# Nanobody recognition of a RimI-like acetylase

The target was a ribosomal protein S18 acetylase RimI-like enzyme from Actinomycetota: MTAIPSPVAREEVRVRPRRPADVAPLGEVLAAQQPASGYPHRWPLPYPVAEFVVRADEEAAWVAEVAGRPVGHVSVTTVRDDRHGAIWSAGSGRPVAELGCVSVLFVAPDVQGRGVGGLLLDTAVAHLRSTGRTPVLDVDRHDGVAHAVYLHKGWRVVGEARFEWQHPGAPPARMLVLP

The starting binder was a nanobody: QVQLVETGGGLVQPGGSLRLSCTASGFTFKDYFMNWVRQAPGKGLEWLSGISARDRYIYYADSVKGRFTISRDNAKNTLYLQMNSLQPDDTAVYFCAKLGSGSGGSSPPDYEKIYWGQGTQVTVSS

Predicted structure:
């Protein structure tokens, strides 16, 4: 009599607040995923990778992990009262102070397609909602997959604008709000 | 106006120590990642060490790891660099540096807009 082996259960993805010890491994994840994603837009960075990951204006940051290994990142950053903030403000009908930006979202190549990015996004959104803020973000025109995911999740395009990080000649990034 | 003032440089013998200070004004110091960079004669900028605003993340360039220690005192708006075991190739002008903020809240640091002071000369010579 031969027993059929059970499928091995997939390791659970956990999301938690980022810790200082995560920054170096996250820098490695960022580098590993950059060739396929094109994020960050400028690569290699002309400054230390840690300063891309740990933003001066971040409010909160989370890590996705599998078996204790960081495999993804997301942060919430402050929306500035500048021309970009004005577009999000007009599109949302909310003042800049009531907005919060989902930023620095990336996942390791080996977990892409497993919903890790969506889980990180939902975590950032839940945080913003819990503090009475309207989530905003921008998406590169080259990232059609991410754009489709955002639209499916109820995000709405409220404008387009160029950001200083874009290559000359690139089309304006899309600016989105989650009503 | 962003203002950064470096002090503490000087002439020191090989193997010696110096402590650099950088006093900041014109921005909310505690909210920014802060860096030390140096420029040796005839060379480009070398990013030596940085310290995050939050999380207490610190990096060091391989050239200074184990010899230099970065720290900050947010109450005094001051960044420090303790330099030990100094060697002649550490001779340079040392600057503290703040990268510019990107627009919109989603942008990475604007590396084309770096704020730094006039620098402080460190000379390691026997």
């Amino acid at each position: 009599m031969t027993a059929i082996p059970s499928p091995v259960a997939r390791e659970e993805v956990r999301v938690r607040p980022r810790r200082p010890a995560d920054v170096a491994p996250l820098g490695e994840v960022l580098a590993a995923q950059q060739p396929a994603s094109g994020y960050p837009h400028r690569w290699p960075l002309p400054y230390p990778v840690a300063e891309f990951v740990v933003r001066a204006d971040e409010e909160a940051a989370w890590v996705a992990e599998v078996a204790g290994r960081p495999v993804g990142h997301v942060s919430v950053t402050t929306v500035r009262d500048d021309r970009h903030g004005a577009i999000w403000s007009a599109g949302s009908g909310r003042p800049v102070a009531e907005l919060g930006c989902v930023s620095v979202l990336f996942v390791a190549p080996d977990v892409q397609g497993r919903g890790v990015g969506g889980l990180l996004l939902d975590t950032a959104v839940a945080h913003l909602r819990s503090t009475g803020r309207t989530p905003v973000l921008d998406v590169d025109r080259h990232d059609g997959v991410a754009h489709a995911v955002y639209l499916h999740k109820g995000w709405r395009v409220v404008g387009e604008a160029r950001f200083e990080w874009q290559h000359p000649g690139a089309p304006p990034a899309r600016m989105l709000v989650l009503p | 106006q962003v203002q950064l003032v470096e002090t503490g440089g000087g002439l020191v013998q090989p193997g010696g120590s110096l402590r650099l200070s950088c006093t900041a004004s014109g921005f909310t110091f505690k909210d920014y990642f802060m860096n030390w960079v140096r420029q040796a004669p005839g060379k480009g900028l070398e990013w030596l060490s940085g310290i995050s605003a939050r999380d207490r993340y610190i990096y060091y360039a391989d050239s200074v790891k184990g010899r230099f220690t970065i720290s900050r005192d947010n109450a005094k708006n001051t960044l420090y660099l303790q330099m030990n075991s100094l060697q002649p190739d550490d001779t340079a002008v040392y600057f503290c540096a703040k990268l510019g903020s990107g627009s919109g809240g989603s942008s990475p640091p604007d590396y084309e807009k770096i704020y730094w002071g006039q620098g402080t000369q460190v000379t390691v010579s026997s």

All structures and binding effects described here were computed, and none is an experimental measurement. Residues are numbered sequentially along each chain, without an antibody numbering scheme.

## The site

The nanobody's first two binding loops, CDR1 and CDR2, lay mainly against target Pro48 to Glu58, a stretch containing a short helix. Its long CDR3 touched target Tyr47 and Glu51, and extended a run of glycines and serines toward target His84, Asp138 and Glu164. Each trial modified the current lead, initially this design, and was compared with it.

## Trial 1: p.Ser103Val

Valine at CDR3 position 103 sharply reduced predicted binding. The serine had hydrogen-bonded to target His84 and Glu164, whereas the variant could not be placed reliably. Losing a hydroxyl among polar partners was a plausible cause.

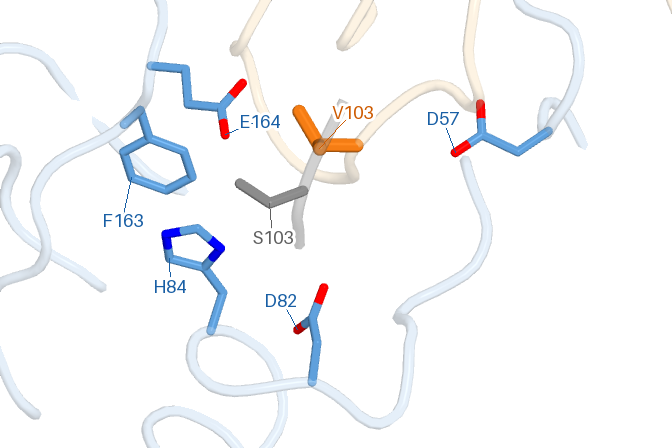
The p.Ser103Val swap (old side chain gray, new orange) is shown with target Asp82, His84 and Glu164 (blue). In every panel, a dashed line is a polar contact in that particular model; the text counts only contacts that most of the models share.

## Trial 2: p.Ala53Pro

Proline at CDR2 position 53 came out ahead in the prediction and joined the current lead. Alanine had made no consistent target contact, but the proline ring rested against target Ala56. It may also have steadied the loop.

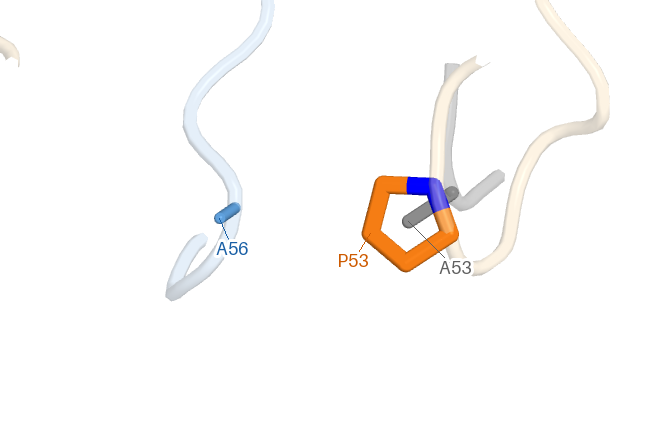
The p.Ala53Pro swap appears beside target Ala56.

## Trial 3: p.Gly105Gln, p.Tyr111Trp

These CDR3 swaps were expected to hurt greatly. Binder Gln105 reached target Val79, Arg80 and Trp88, but neighboring binder residues lost hydrogen bonds to target Asp82, His84 and Glu164. Binder Trp111 kept the tyrosine's packing without its hydrogen bond to target Arg42. The new contacts apparently did not repay these losses.

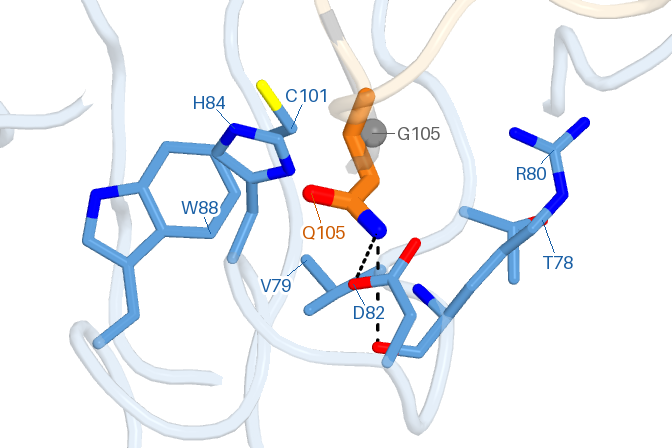
The p.Gly105Gln swap is drawn with target Val79, Arg80 and Trp88.

## Trial 4: p.Asp31Val, p.Leu99Lys, p.Ser106His

This CDR1 and CDR3 combination fell far behind in the prediction, with no dependable binding arrangement. Binder Asp31 had only grazed the target. Lysine brought charge where leucine had lain against target Tyr47 and Glu51, and histidine replaced a small serine bonded to target Asp138. Either could have been disruptive.

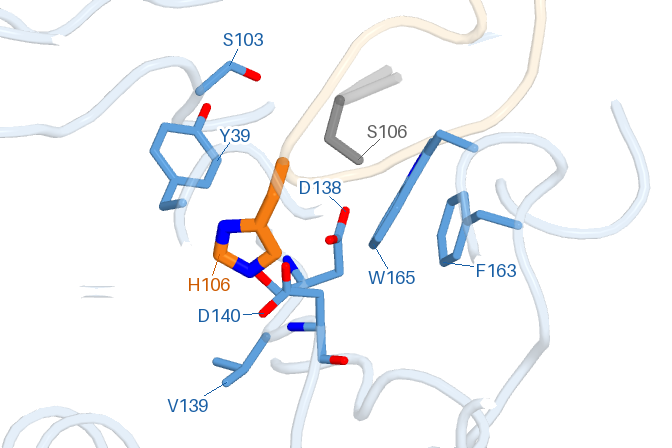
The p.Ser106His swap is overlaid on the earlier pose near target Tyr39, Asp138 and Trp165.

## Trial 5: p.Gly102Asn, p.Pro109Leu, p.Tyr111His

Predicted binding dropped steeply with these CDR3 swaps. Binder Gly102 had made only light contact, while Pro109 and Tyr111 had both leaned on target Tyr47. That packing may have suffered, but the variant's placement was too uncertain to tell.

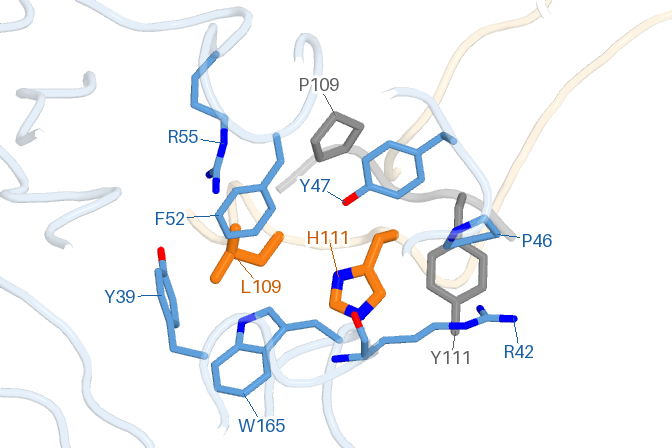
The p.Tyr111His and p.Pro109Leu swaps appear with target Arg42, Tyr47 and Phe52.

## Trial 6: p.Tyr57Arg, p.Ser103Lys, p.Glu112Leu

The prediction put this variant far behind and found no convincing complex. The swaps removed a CDR2 ring from target Pro20, Val23, Ala50 and Val54, along with CDR3's Ser103 hydroxyl and its salt bridge to target Arg42. Arginine was probably a poor match for that nonpolar patch, though its effect was not isolated.

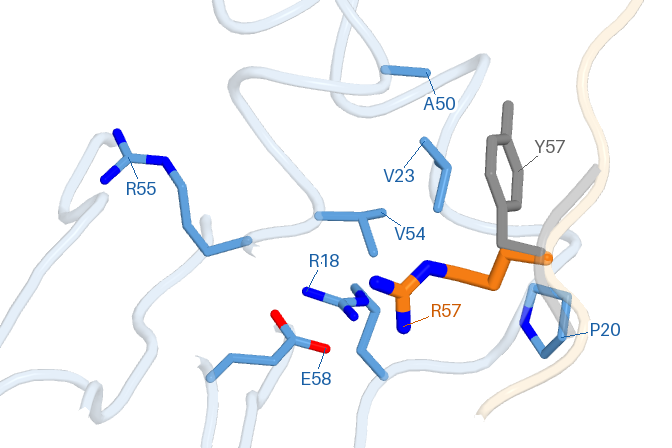
The p.Tyr57Arg swap is laid onto the earlier pose beside target Pro20, Val23 and Val54.

## Trial 7: p.Leu99Phe, p.Gly104Tyr, p.Gly105Ile

Enlarging these CDR3 residues was expected to hurt badly, and left the binding mode unresolved. The glycine backbones had hydrogen-bonded to target Asp82, Thr77 and Ser103. Bulky side chains may have prevented that close approach.

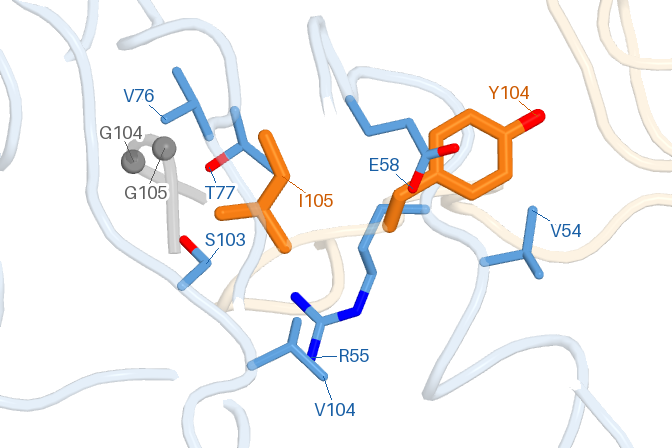
The p.Gly105Ile and p.Gly104Tyr swaps are superimposed on the earlier pose near target Arg55, Thr77 and Ser103.

## Trial 8: p.Tyr57Trp, p.Ser103Trp

Tryptophans in CDR2 and CDR3 greatly reduced predicted binding, with no trustworthy placement. Binder position 57 stayed aromatic, but position 103 again lost the small polar side chain that had engaged target His84 and Glu164, a plausible contributor.

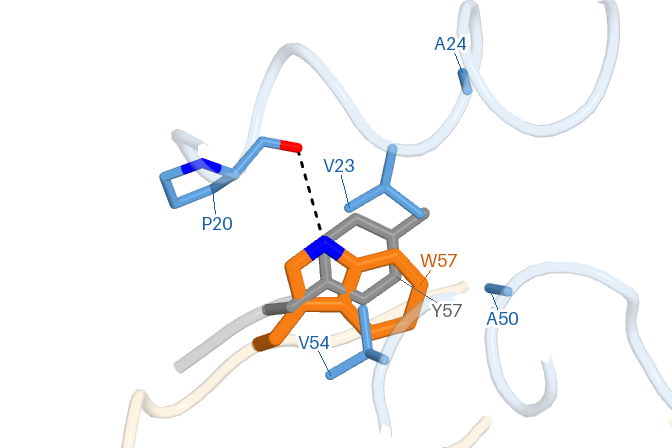
The p.Tyr57Trp swap is shown with target Pro20, Val23 and Ala50.

## Trial 9: p.Leu99Ile

Isoleucine at CDR3 position 99 came out behind in the prediction. It still touched target Tyr47 and Glu51, but binder framework Trp47 lost contact with target Tyr47. Branching nearer the backbone may have disturbed the surrounding fit.

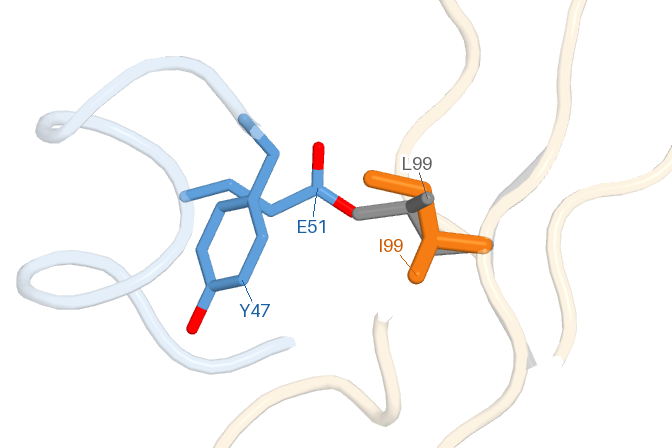
The p.Leu99Ile swap appears with target Tyr47 and Glu51.

## Trial 10: p.Leu99Ile, p.Gly104Ser, p.Ser106Ala

Together, these CDR3 swaps severely reduced predicted binding, and no reliable complex emerged. Isoleucine alone had cost less, suggesting further harm from losing the binder hydroxyl bonded to target Asp138, the glycine beside target Asp82, or both.

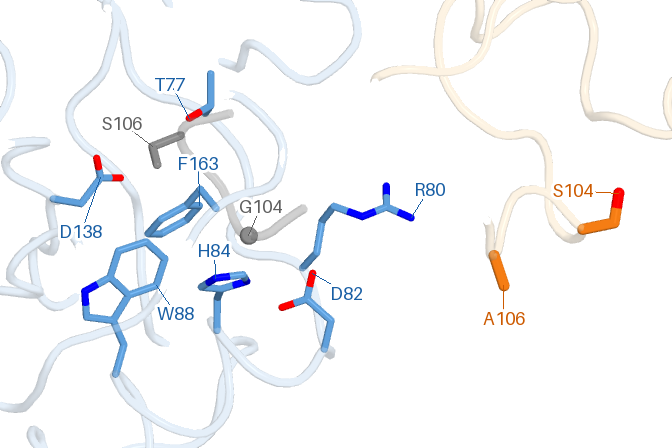
The p.Ser106Ala and p.Gly104Ser swaps are overlaid on the earlier pose with target Asp82, His84 and Asp138.

## Trial 11: p.Phe33Trp, p.Pro108Gly, p.Tyr111Val

Predicted binding improved with this combination, which became the current lead. In CDR1, Trp33 kept phenylalanine's contacts with target Glu51 and Val54, added Ala50 and Ala56, and hydrogen-bonded to the Val54 backbone. The smaller CDR3 residues gave up contacts: Gly108 merely brushed the target, and Val111 retained only target Tyr47.

The binder also shifted. Its Ser103 released target His84 and Glu164, while its residues 104 to 106 gained backbone hydrogen bonds to target Trp165, Arg55 and Tyr39. This trial alone could not apportion the credit.

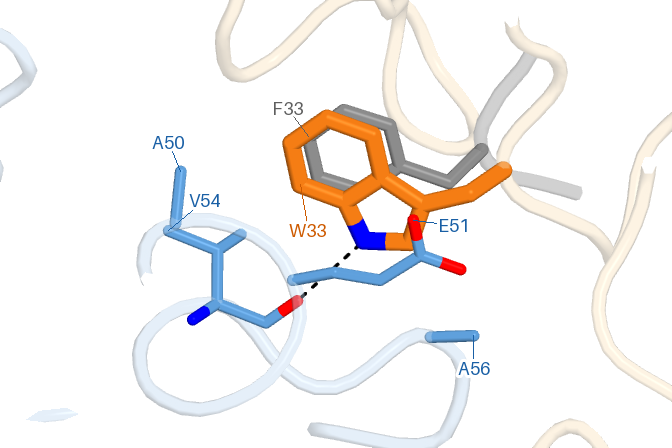
The p.Phe33Trp swap is drawn with target Ala50, Glu51, Val54 and Ala56.

## Trial 12: p.Trp33Phe

Restoring phenylalanine in CDR1 was expected to hurt, so tryptophan stayed. Contacts with target Ala50 and Ala56 disappeared, as did the bond to the Val54 backbone. This reversal isolated a benefit of tryptophan, probably from its broader ring and indole NH donor.

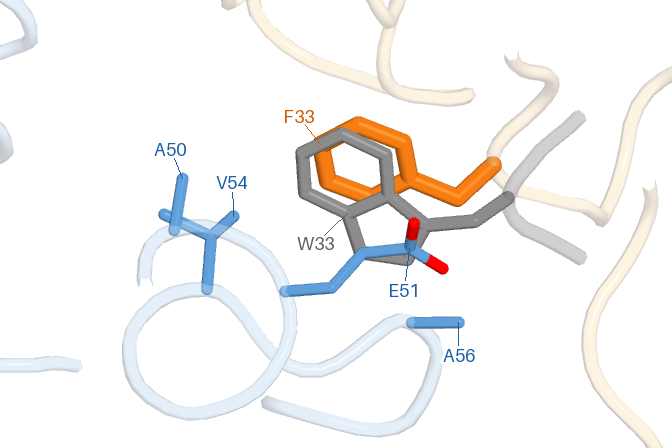
The p.Trp33Phe swap is drawn with target Ala50, Glu51, Val54 and Ala56.

## Trial 13: p.Gly102His

Histidine at CDR3 position 102 left predicted binding essentially unchanged and was not kept. Glycine had skimmed target Asp57, whereas histidine lay against both Ala56 and Asp57. A lost hydrogen bond between binder Gly105 and target Ser103 may have offset the gain.

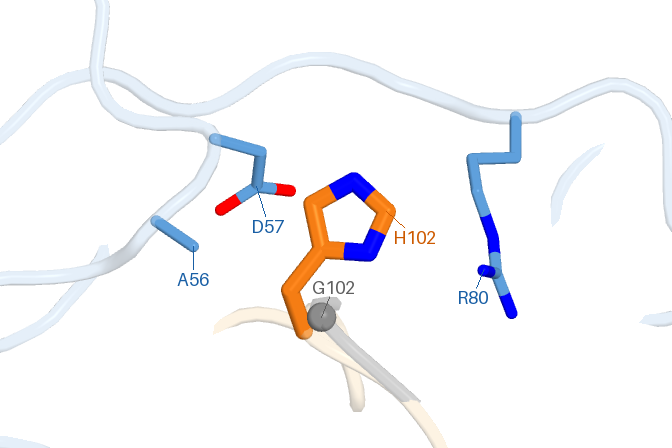
The p.Gly102His swap appears near target Ala56, Asp57 and Arg80.

## Trial 14: p.Gly102Glu, p.Gly104Leu

This CDR3 pair finished far behind in the prediction. Binder Glu102 found no steady partner, and Leu104 traded a backbone bond to target Trp165 for contact with Arg80, His84 and Trp88. Hydrogen bonds to target Arg55, Val102 and Val104 also vanished, suggesting that the loop had been unseated.

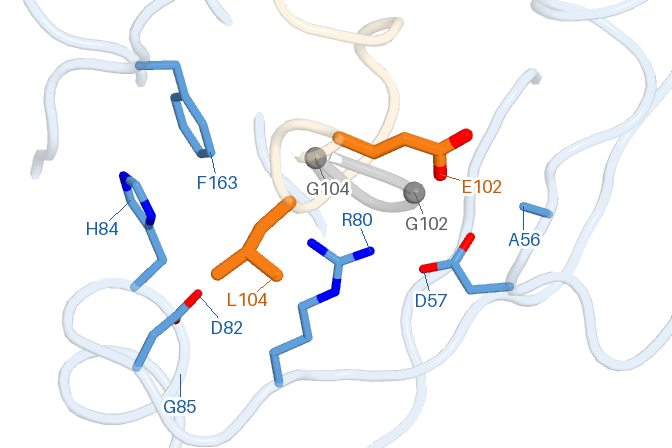
The p.Gly104Leu and p.Gly102Glu swaps are shown with target Asp57, Arg80 and His84.

## Trial 15: p.Asp55Gly, p.Tyr59Phe

These CDR2 swaps were expected to help, and both entered the current lead. Binder Phe59 kept target Pro48 and added Ala50, nonpolar partners suited to a ring without a hydroxyl. Binder position 55 had no stable target contact before or after, though glycine may have let the loop adjust. Elsewhere, binder Tyr57 gained a hydrogen bond to target Arg18, and binder Asp110 met target Phe163. Neither swap was tested alone.

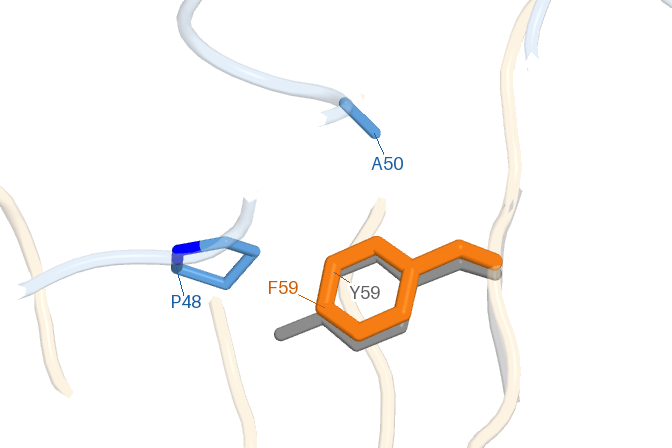
The p.Tyr59Phe swap appears beside target Pro48 and Ala50.

## Trial 16: p.Leu99Tyr, p.Ser103Pro, p.Gly104Ala

A large reduction in predicted binding followed these CDR3 swaps. Binder Tyr99 exchanged target Glu51 for Pro48, which binder Phe59 no longer touched. Binder Pro103 lacked serine's hydrogen bond to target Asp57, and binder Ala104 lost the backbone bond to target Trp165. New bonds farther along CDR3 apparently did not compensate.

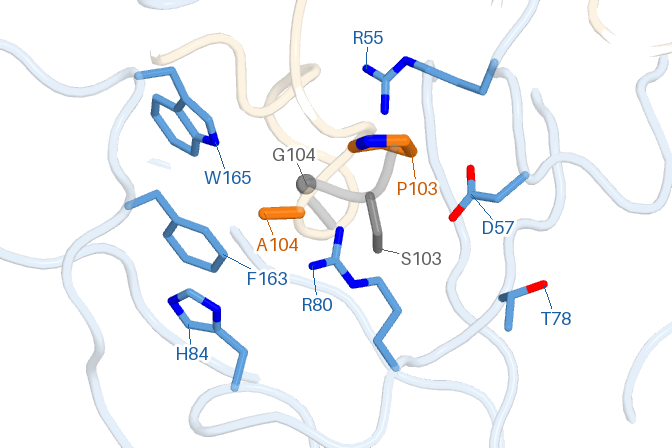
The p.Ser103Pro and p.Gly104Ala swaps are drawn with target Asp57, Phe163 and Trp165.

## The final design

The best design came from trial 15: QVQLVETGGGLVQPGGSLRLSCTASGFTFKDYWMNWVRQAPGKGLEWLSGISPRGRYIFYADSVKGRFTISRDNAKNTLYLQMNSLQPDDTAVYFCAKLGSGSGGSSGPDVEKIYWGQGTQVTVSS

It carried p.Phe33Trp, p.Ala53Pro, p.Asp55Gly, p.Tyr59Phe, p.Pro108Gly and p.Tyr111Val. It came out far ahead of the start in the prediction, with a confidently modelled interface.

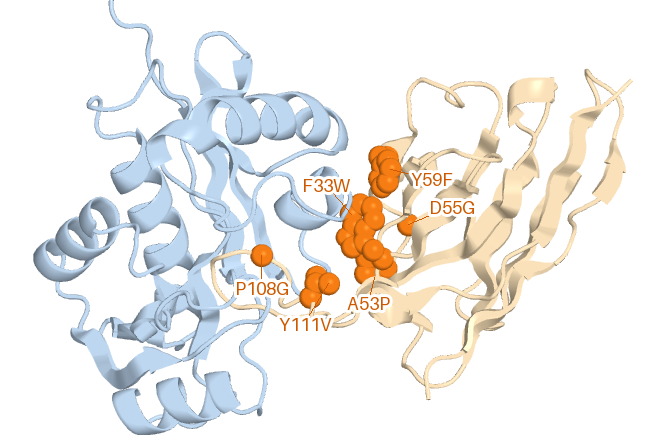
The final complex shows the target in pale blue, the binder in pale orange and the changed side chains as orange spheres.

## What the target wants from a binder

The predictions favored rings against target Pro48 to Ala56. Binder Trp33, combining broad packing with a hydrogen bond, and Pro53 were each supported by single swaps. Binder Tyr57 and Phe59 covered adjoining nonpolar surface, and leucine was preferred at binder position 99, against target Tyr47 and Glu51.

Farther along CDR3, the predictions favored small residues able to form close hydrogen bonds: Ser103 with target Asp57, Gly104 with target Trp165, Gly105 with target Arg55, and Ser106 and Ser107 with target Asp138. Every variant altering binder positions 103 to 106 fell far behind, although most carried several swaps. The predictions thus argued against adding bulk or removing hydroxyls there, even where a larger side chain offered new contacts.